The target is a DUF3102 domain-containing protein from Planktothrix sp.

Target sequence: AMLDNVAVAELTTASRKATSLANPFAVEGLDKDTFYGSLPPKKAGQLKDLELDTVQSVANDIKLKIKIGRNLIQAKKLLKHGEFVNWLKICFAWSEDTANNQMQLARAFENNPNIAKFKPT

Starting minibinder: MDDPLDAFFDALESTDSPELRERYIRVAARMLRESDPERMVAGLFELIALYRRVAEREERRRRAQ

In silico complex, binder last:
């Protein structure tokens, strides 16, 4: 059978979300509206629903990373340095580097003065 | 719900600006695959800049009402 390995590769490339509006290397002709418009309406609708679900999951992942870092910052305040490293190993099997990355992200969020301007509703 | 983190992502997700929402999605999707902590923080700063634009847009909307 003549399989479309090239077509599969093109579909994989085409399925990447393009930052194409500002990116000089964006795949030409593969903006979101053009892509969905090239599909049967039912399939396009199903894919749009999956896109929304995926966006929510991406957002949740970033939020949870920040919450983990926030927790790690608090745990570090409660523990001496050597105790913190042991606690990470015992509870999560994490390296100190892994924890530092999470804490760095959380500090960048929590310490930014612009965050205080928008009140929750 | 008083957690600024929850409010931050709620605002980005609920903006009525398609441009700002699409930029948010693009940055967030890039951050998902990022392994360099400095680039991850840079992505967060991009999200914070978008949040400021969303907040400014929301303030203008409230004043118009």
């Amino acid at each position: 059978a003549m399989l479309d390995n090239v077509a599969v590769a093109e579909l994989t490339t085409a399925s990447r979300k393009a930052t194409s509006l500002a990116n000089p290397f964006a795949v030409e002709g593969l903006d979101k509206d053009t892509f969905y418009g090239s599909l049967p309406p039912k399939k396009a609708g199903q894919l749009k629903d999956l896109e929304l679900d995926t966006v929510q999951s991406v957002a949740n992942d970033i939020k949870l990373k920040i919450k983990i870092g926030r927790n790690l910052i608090q745990a570090k305040k409660l523990l001496k340095h050597g105790e913190f490293v042991n606690w990470l190993k015992i509870c999560f099997a994490w390296s100190e580097d892994t924890a530092n990355n999470q804490m760095q992200l959380a500090r960048a969020f929590e310490n930014n003065p612009n965050i205080a301007k928008f009140k929750p509703t | 719900m008083d957690d600024p983190l929850d409010a931050f992502f709620d605002a980005l997700e609920s903006t009525d600006s398609p441009e700002l929402r699409e930029r948010y999605i693009r940055v967030a999707a890039r951050m998902l695959r990022e392994s360099d902590p400095e680039r991850m923080v840079a992505g967060l700063f991009e999200l914070i800049a978008l949040y400021r634009r969303v907040a400014e847009r929301e303030e203008r909307r409230r004043r118009a009402q």

Every structure here is a computed model of binder and target together, and every outcome is a prediction drawn from those models, with nothing measured.

We begin with p.Leu5Tyr + p.Ala11Ile, both in the binder's first helix, and the variant ranks far lower than the starting design. Binder Leu5 normally lies against target Lys63, Ile66, Lys67, Arg70 and Phe109, while Ala11 has no consistent partner. The variant cannot be placed reliably on the target, so we have no new contacts to read, and this round cannot divide the blame. The starting design remains the parent, meaning the best design so far, on which the next substitutions are made.

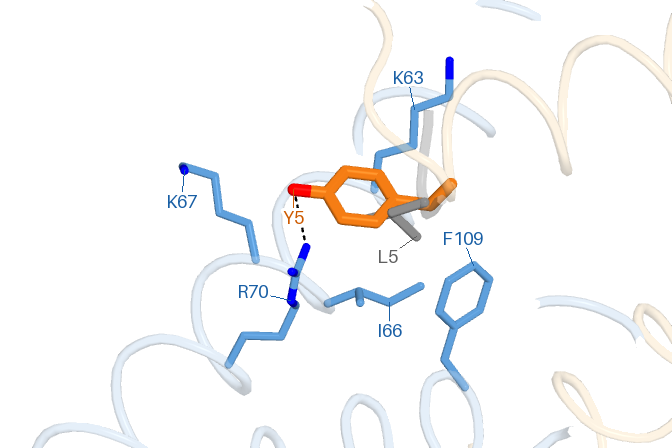
Binder p.Leu5Tyr, with the old side chain in gray, the new one in orange, and target Lys63, Ile66, Lys67, Arg70 and Phe109 in blue. Throughout, dashed lines are the polar contacts of just the one model drawn; the text goes by what most predictions agree on, which may be fewer bonds.

Round two brings p.Val41Ile + p.Arg62Leu to the third helix, and predicted affinity hardly moves. Binder Val41 meets target Gln104, Leu105 and Ala108, and isoleucine keeps all but Ala108. Binder Arg62 only grazes target Thr121, and leucine gives up even that. A conservative swap and a peripheral one apparently change little, and neither is kept.

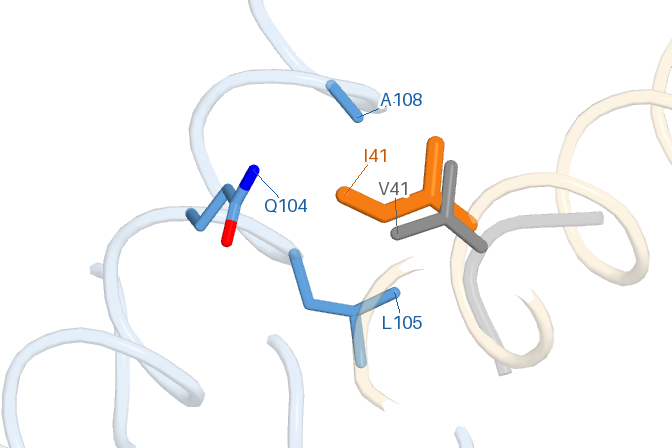
Binder p.Val41Ile beside target Gln104, Leu105 and Ala108.

In round three, p.Ala28Leu in the second helix comes out ahead in the prediction. The small alanine scarcely reaches target Val58 and Ile62, whereas leucine settles against target Ala59. Nearby, binder Leu32 loses its contact with target Asp61. The longer nonpolar side chain probably fills space along this hydrophobic stretch of target helix, and the variant becomes the parent.

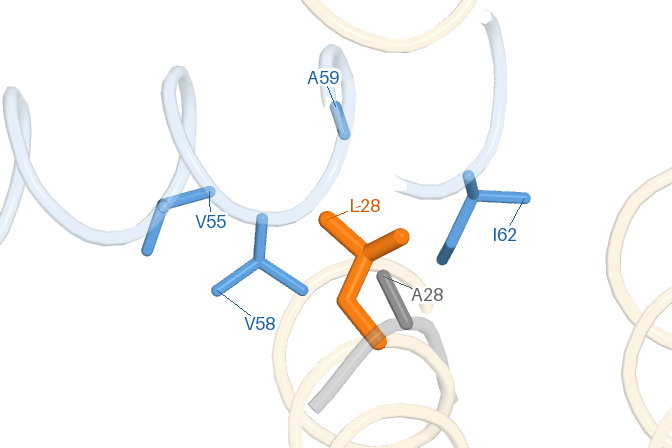
Binder p.Ala28Leu with target Val55, Val58, Ala59 and Ile62.

Round four combines p.Leu5Asp + p.Tyr24Phe, and predicted affinity falls sharply. In the parent, Tyr24 on the second helix just brushes target Val55 and Ala59, while Leu5 is closely surrounded by the target. No trustworthy complex emerges for the variant. Putting a carboxylate beside target Ile66 and Phe109 is the likelier problem, although the two substitutions are not separated. We keep the parent.

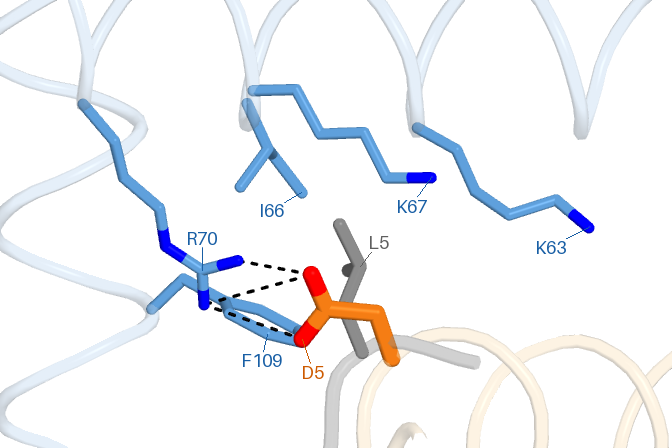
Binder p.Leu5Asp among target Lys63, Ile66, Lys67, Arg70 and Phe109.

Round five takes p.Leu5Tyr alone, which is predicted to weaken binding. Tyrosine still touches target Lys63, Arg70 and Phe109, but it loses Ile66 and Lys67, and the neighboring binder Asp6 loses its salt bridge to Lys67. A broad, flat ring seems to fit poorly where the branched leucine sits. Tyrosine is thus a liability even without the position 11 change, and Leu5 stays.

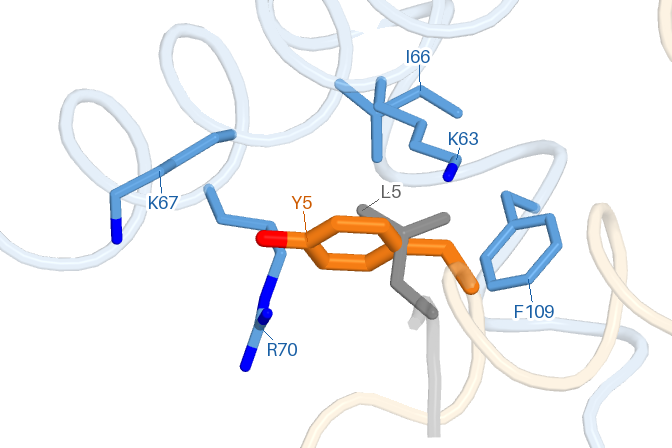
Binder p.Leu5Tyr with target Lys63, Ile66, Lys67, Arg70 and Phe109.

With p.Asp6Glu in round six, the design ranks level with the parent. Aspartate on the first helix forms salt bridges with target Lys63 and Lys67. Glutamate preserves both and also rests against Lys63. The negative charge appears to be what counts, with no evident benefit from the extra methylene, so the parent stands.

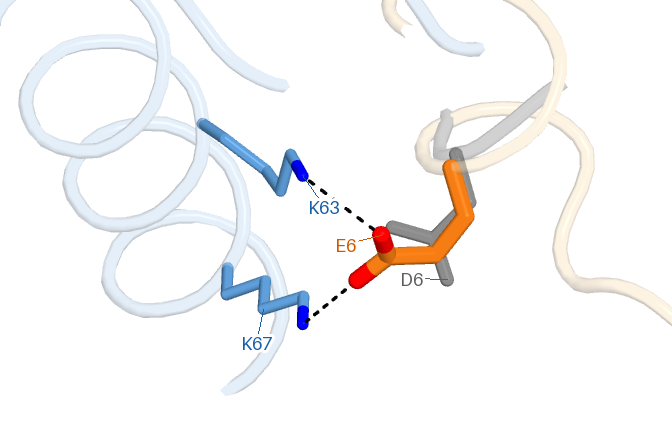
Binder p.Asp6Glu facing target Lys63 and Lys67.

Round seven makes the same chemical change a turn farther along, p.Asp10Glu, and predicted binding is essentially unchanged. Neither acid holds a lasting contact with the target, so there is little at the interface to gain or lose. The substitution is not carried forward.

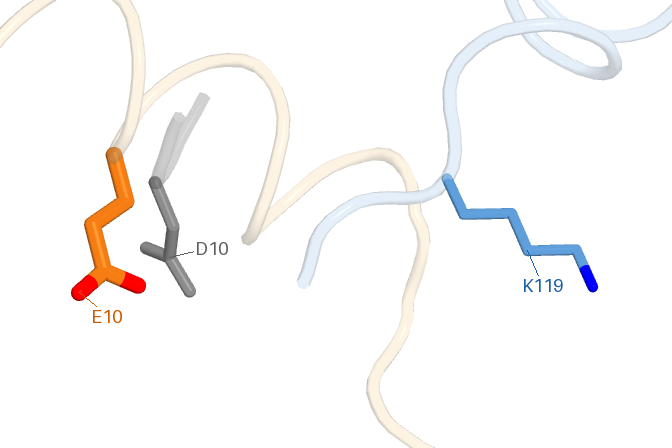
Binder p.Asp10Glu shown with target Lys119.

In round eight, p.Phe45Glu + p.Arg52Gly alters the third helix, and predicted affinity rises. Binder Phe45 lies against target Ala108 and binder Arg52 against target Asn114, yet neither replacement engages the target consistently. The contacts therefore don't explain the gain. One possibility is electrostatic relief, since Arg52 sits near the similarly charged target Lys117 in the starting design. We cannot credit either substitution alone, and both enter the new parent alongside Leu28.

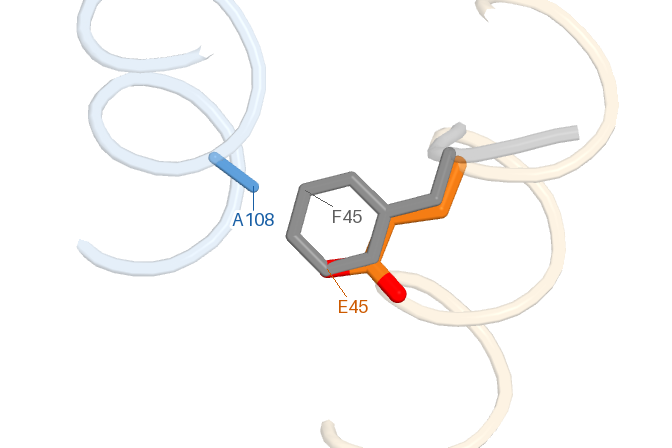
Binder p.Phe45Glu near target Ala108.

Round nine, p.Arg26Ser + p.Glu58Met, comes out about even in the prediction. Binder Arg26 on the second helix leans on Phe25 in a target loop, and the short serine lets that contact go. Position 58 on the binder's third helix has no regular partner with either side chain. The Phe25 contact looks dispensable, at least in this pairing, and the parent is unchanged.

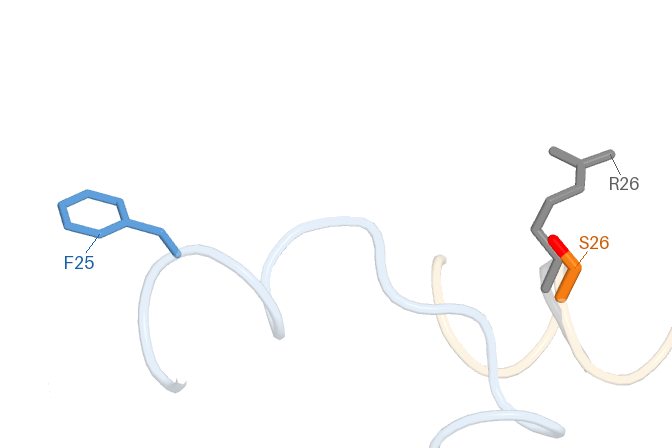
Binder p.Arg26Ser with target Phe25.

Round ten introduces p.Leu44Tyr in the third helix, and the design ranks much worse. Leucine sits against a nonpolar patch made of target Ile66, Leu105, Ala108 and Phe109. Tyrosine keeps Ile66 and Leu105 and reaches Ile62, but leaves Ala108 and Phe109.

The effects also spread. Binder Asp6 loses its salt bridge to target Lys67, binder Val41 parts from target Gln104, and binder Tyr51 loses its hydrogen bond to the backbone of target Phe118. That pattern suggests a bulky ring shifting the way the whole binder sits. Leu44 is retained.

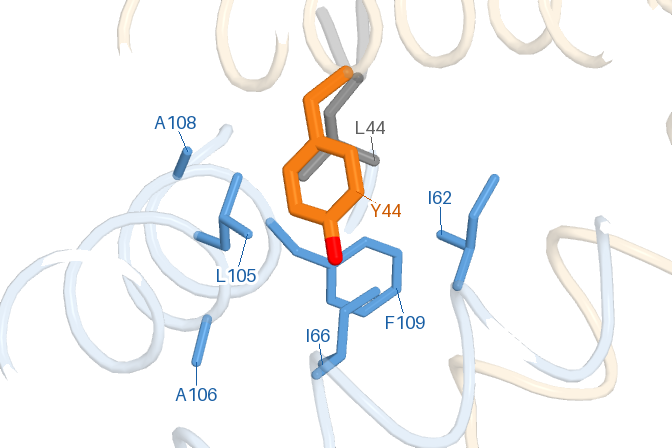
Binder p.Leu44Tyr among target Ile62, Ile66, Leu105, Ala106, Ala108 and Phe109.

In round eleven, p.Leu5Gln is predicted to weaken binding greatly. Glutamine still meets target Ile66 and Phe109, as leucine does, and it forms hydrogen bonds to target Arg70 and the backbone of Lys63. However, the salt bridges from binder Asp3 to Arg70 and from binder Asp6 to Lys67 disappear, as does the contact between binder Val41 and target Ala108. New hydrogen bonds need not be a net gain: here they probably fail to repay the cost of taking an amide out of water and disturbing the neighboring charge pairs. The parent stays.

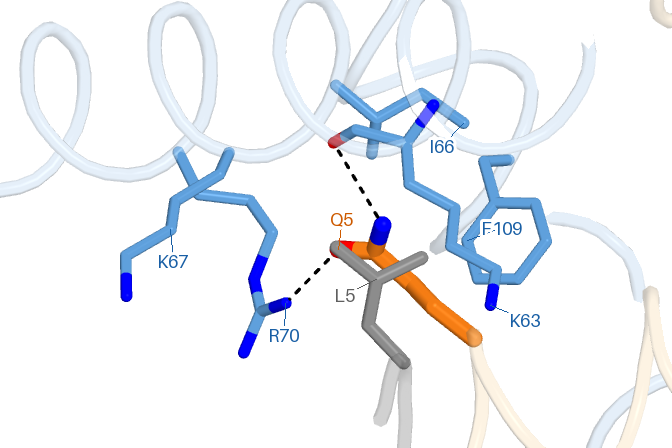
Binder p.Leu5Gln with target Lys63, Ile66, Lys67, Arg70 and Phe109.

Round twelve pairs p.Asp6Tyr + p.Glu22Asp and comes out behind in the prediction. Tyrosine replaces the salt bridges to target Lys63 and Lys67 with a glancing touch on Lys63. Binder position 22, in the second helix, shows no persistent contact with either acid in this comparison. The lost charge pairing is the more plausible cause, and both substitutions are dropped.

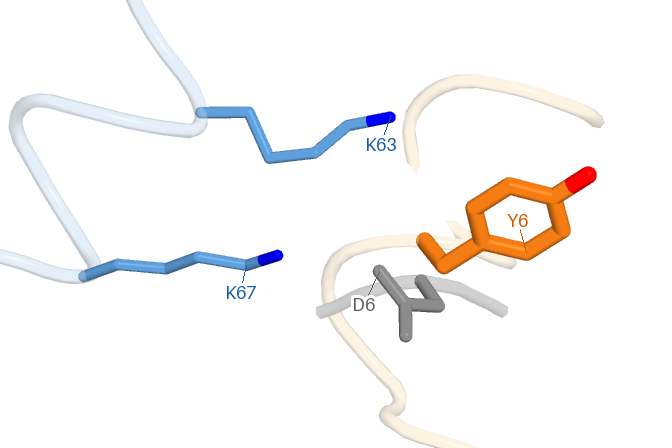
Binder p.Asp6Tyr beside target Lys63 and Lys67.

Round thirteen tests p.Val41Ile by itself, and predicted affinity holds steady. This time isoleucine touches target Gln104, Leu105 and Ala108, just as valine does. The site seems to accommodate an extra methyl group without rewarding it, in agreement with round two. Valine remains.

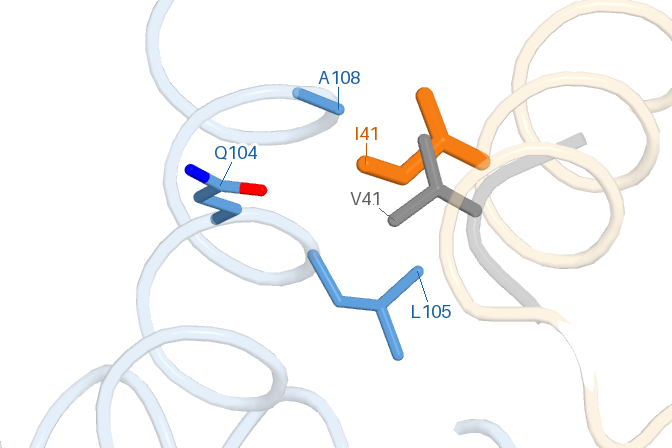
Binder p.Val41Ile against target Gln104, Leu105 and Ala108.

For round fourteen we have p.Asp6Glu + p.Glu22Asp, which ranks alongside the parent. Glutamate again keeps the salt bridges to target Lys63 and Lys67 while lying against Lys63, and binder Asp22 finds no stable partner. Neither is adopted, but the comparison with round twelve is useful. The same position 22 change is tolerated here, which points to the tyrosine at position 6 as the source of that earlier loss.

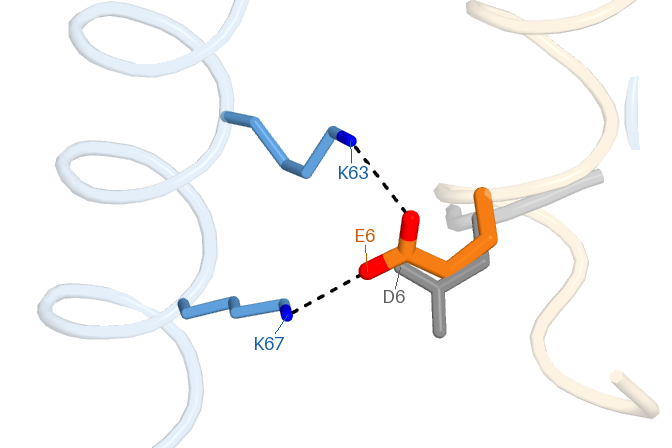
Binder p.Asp6Glu with target Lys63 and Lys67.

Round fifteen puts p.Leu44Phe + p.Ala55Arg into the third helix, and predicted affinity falls steeply. Phenylalanine keeps leucine's partners and adds target Ile62. Arginine maintains alanine's contact with target Phe118 and hydrogen-bonds to the backbone of Phe118 and Lys119. Binder Pro4 and Glu56 also pick up target Pro120 and Phe118, respectively, while binder Val41 loses target Ala108.

These richer contacts do not account for the result. Given round ten, an aromatic ring may simply be too bulky at position 44, although the arginine cannot be cleared. The pair is discarded.

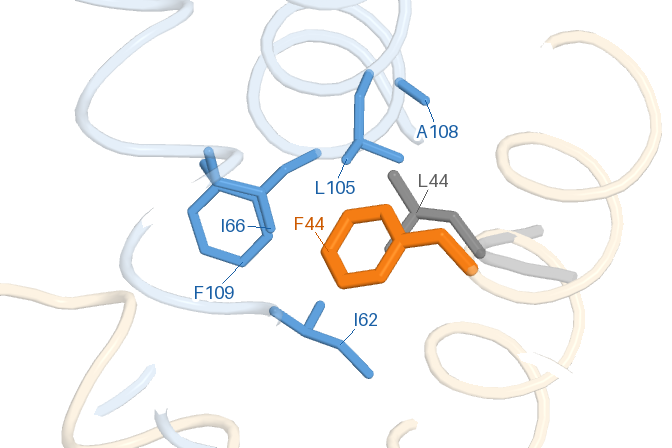
Binder p.Leu44Phe among target Ile62, Ile66, Leu105, Ala108 and Phe109.

In round sixteen, p.Asp6Lys + p.Phe9His on the first helix comes out far behind in the prediction. The variant has no dependable placement, so we must reason from the parent. Lysine would put a positive charge where aspartate pairs with target Lys63 and Lys67. Histidine would put a smaller, more polar ring where phenylalanine covers target Ala59, Ile62 and Lys63. Either could do harm, and neither is kept.

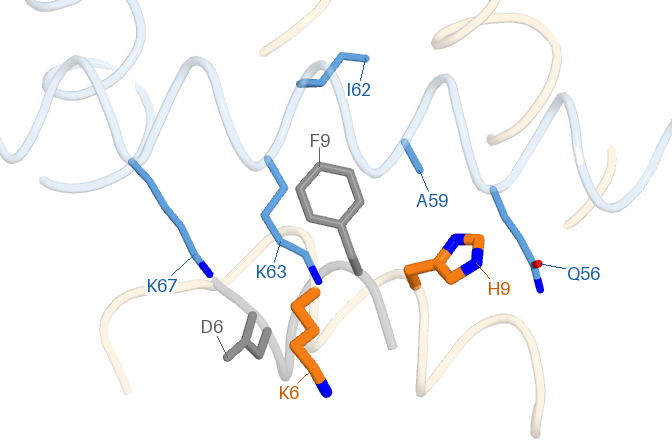
Binder p.Asp6Lys + p.Phe9His, laid onto the parent's pose, with target Gln56, Ala59, Ile62, Lys63 and Lys67.

Round seventeen is p.Leu32Gly + p.Ala49Asp, and it is predicted to strengthen binding substantially. On the second helix, glycine reduces leucine's contact with target Val58 to a faint touch. On the third, aspartate forms a hydrogen bond to target Asn114, where alanine has no steady partner. The first helix also engages more of the target's C-terminal loop: binder Pro4 and Phe8 now meet Pro120, and binder Ala7 meets Thr121. Binder Val41 gives up target Ala108.

The new hydrogen bond may help, and removing the leucine may let the binder settle differently, but the two effects are not isolated. Both substitutions pass into the new parent.

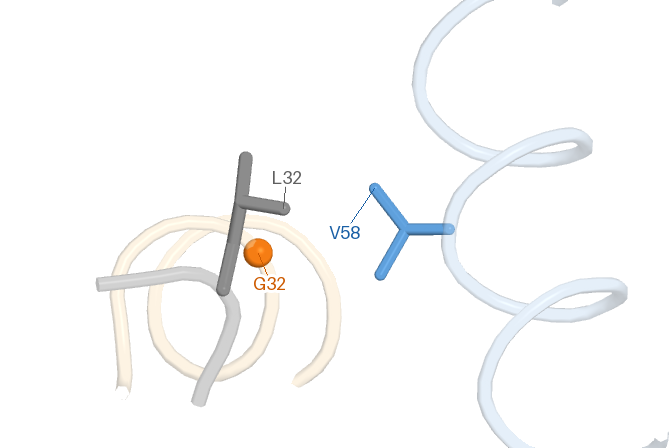
Binder p.Leu32Gly beside target Val58.

Round eighteen applies p.Pro37Ile + p.Ile48Met to the third helix, and the variant ranks lower. Binder position 37 touches target Asn101 with either residue. Methionine keeps the contacts of Ile48 with target Phe109, Asn112 and Ile115, and adds Ala108 and a backbone hydrogen bond with Asn114. Meanwhile, binder Pro4 loses target Pro120, and binder Ala7 loses both Pro120 and Thr121. A looser hold on that loop may outweigh the local gains, though we cannot say which substitution is responsible. Neither is carried forward.

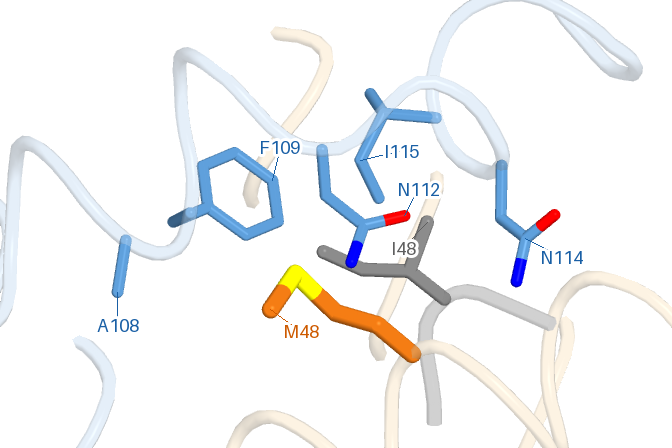
Binder p.Ile48Met with target Ala108, Phe109, Asn112, Asn114 and Ile115.

The best design overall comes from round seventeen and carries p.Ala28Leu + p.Leu32Gly + p.Phe45Glu + p.Ala49Asp + p.Arg52Gly. It ranks far higher than the starting design, and its interface is modeled with confidence.

Final sequence: MDDPLDAFFDALESTDSPELRERYIRVLARMGRESDPERMVAGLEELIDLYGRVAEREERRRRAQ

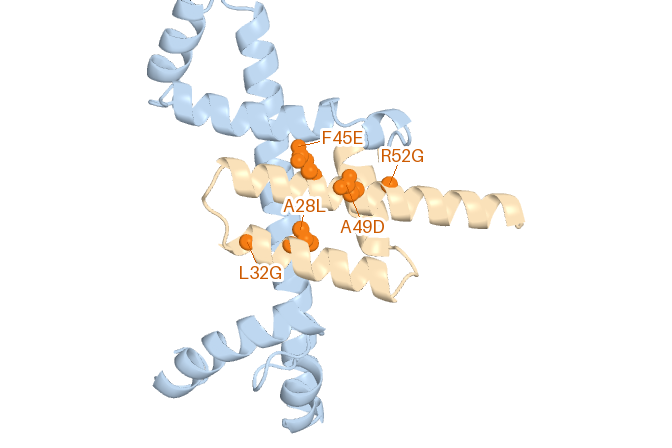
The whole final complex, with the target in pale blue, the binder in pale orange, and the side chains that differ from the start as orange spheres.

So what does this target want from a binder? The predictions favor a nonpolar center with closely fitted side chains. Binder Leu5 and Leu44 both meet target Ile66 and Phe109, and leucine ranks above every variant tried at either position. Around them, binder Phe9, Ile25, Leu28 and Met31 cover the target helix from Val55 to Lys63, with leucine preferred to alanine at position 28. Binder Phe8, Met40, Val41 and Ile48 cover the stretch from Gln104 to Ile115, and position 41 accepts valine or isoleucine. Several of these surrounding positions are never varied, so their roles rest on modeled contacts alone.

At the rim, the predictions favor an acid of either length at binder position 6, facing target Lys63 and Lys67, while binder Asp3 pairs with target Arg70. The best model also holds the target's C-terminal loop through binder Pro4, Ala7, Phe8, Tyr51, Ala55 and Glu56, including the hydrogen bond from Tyr51 to the backbone of target Phe118. Binder Glu45 with Gly52 is favored as a pair, and so is Gly32 with Asp49, whose carboxylate can accept a hydrogen bond from target Asn114.

The predictions argue against aromatic, polar or charged replacements for Leu5, aromatic rings at position 44, and loss of the negative charge at position 6. They also caution against judging a substitution by the contacts it adds, because variants that gain locally can lose contacts elsewhere and rank lower.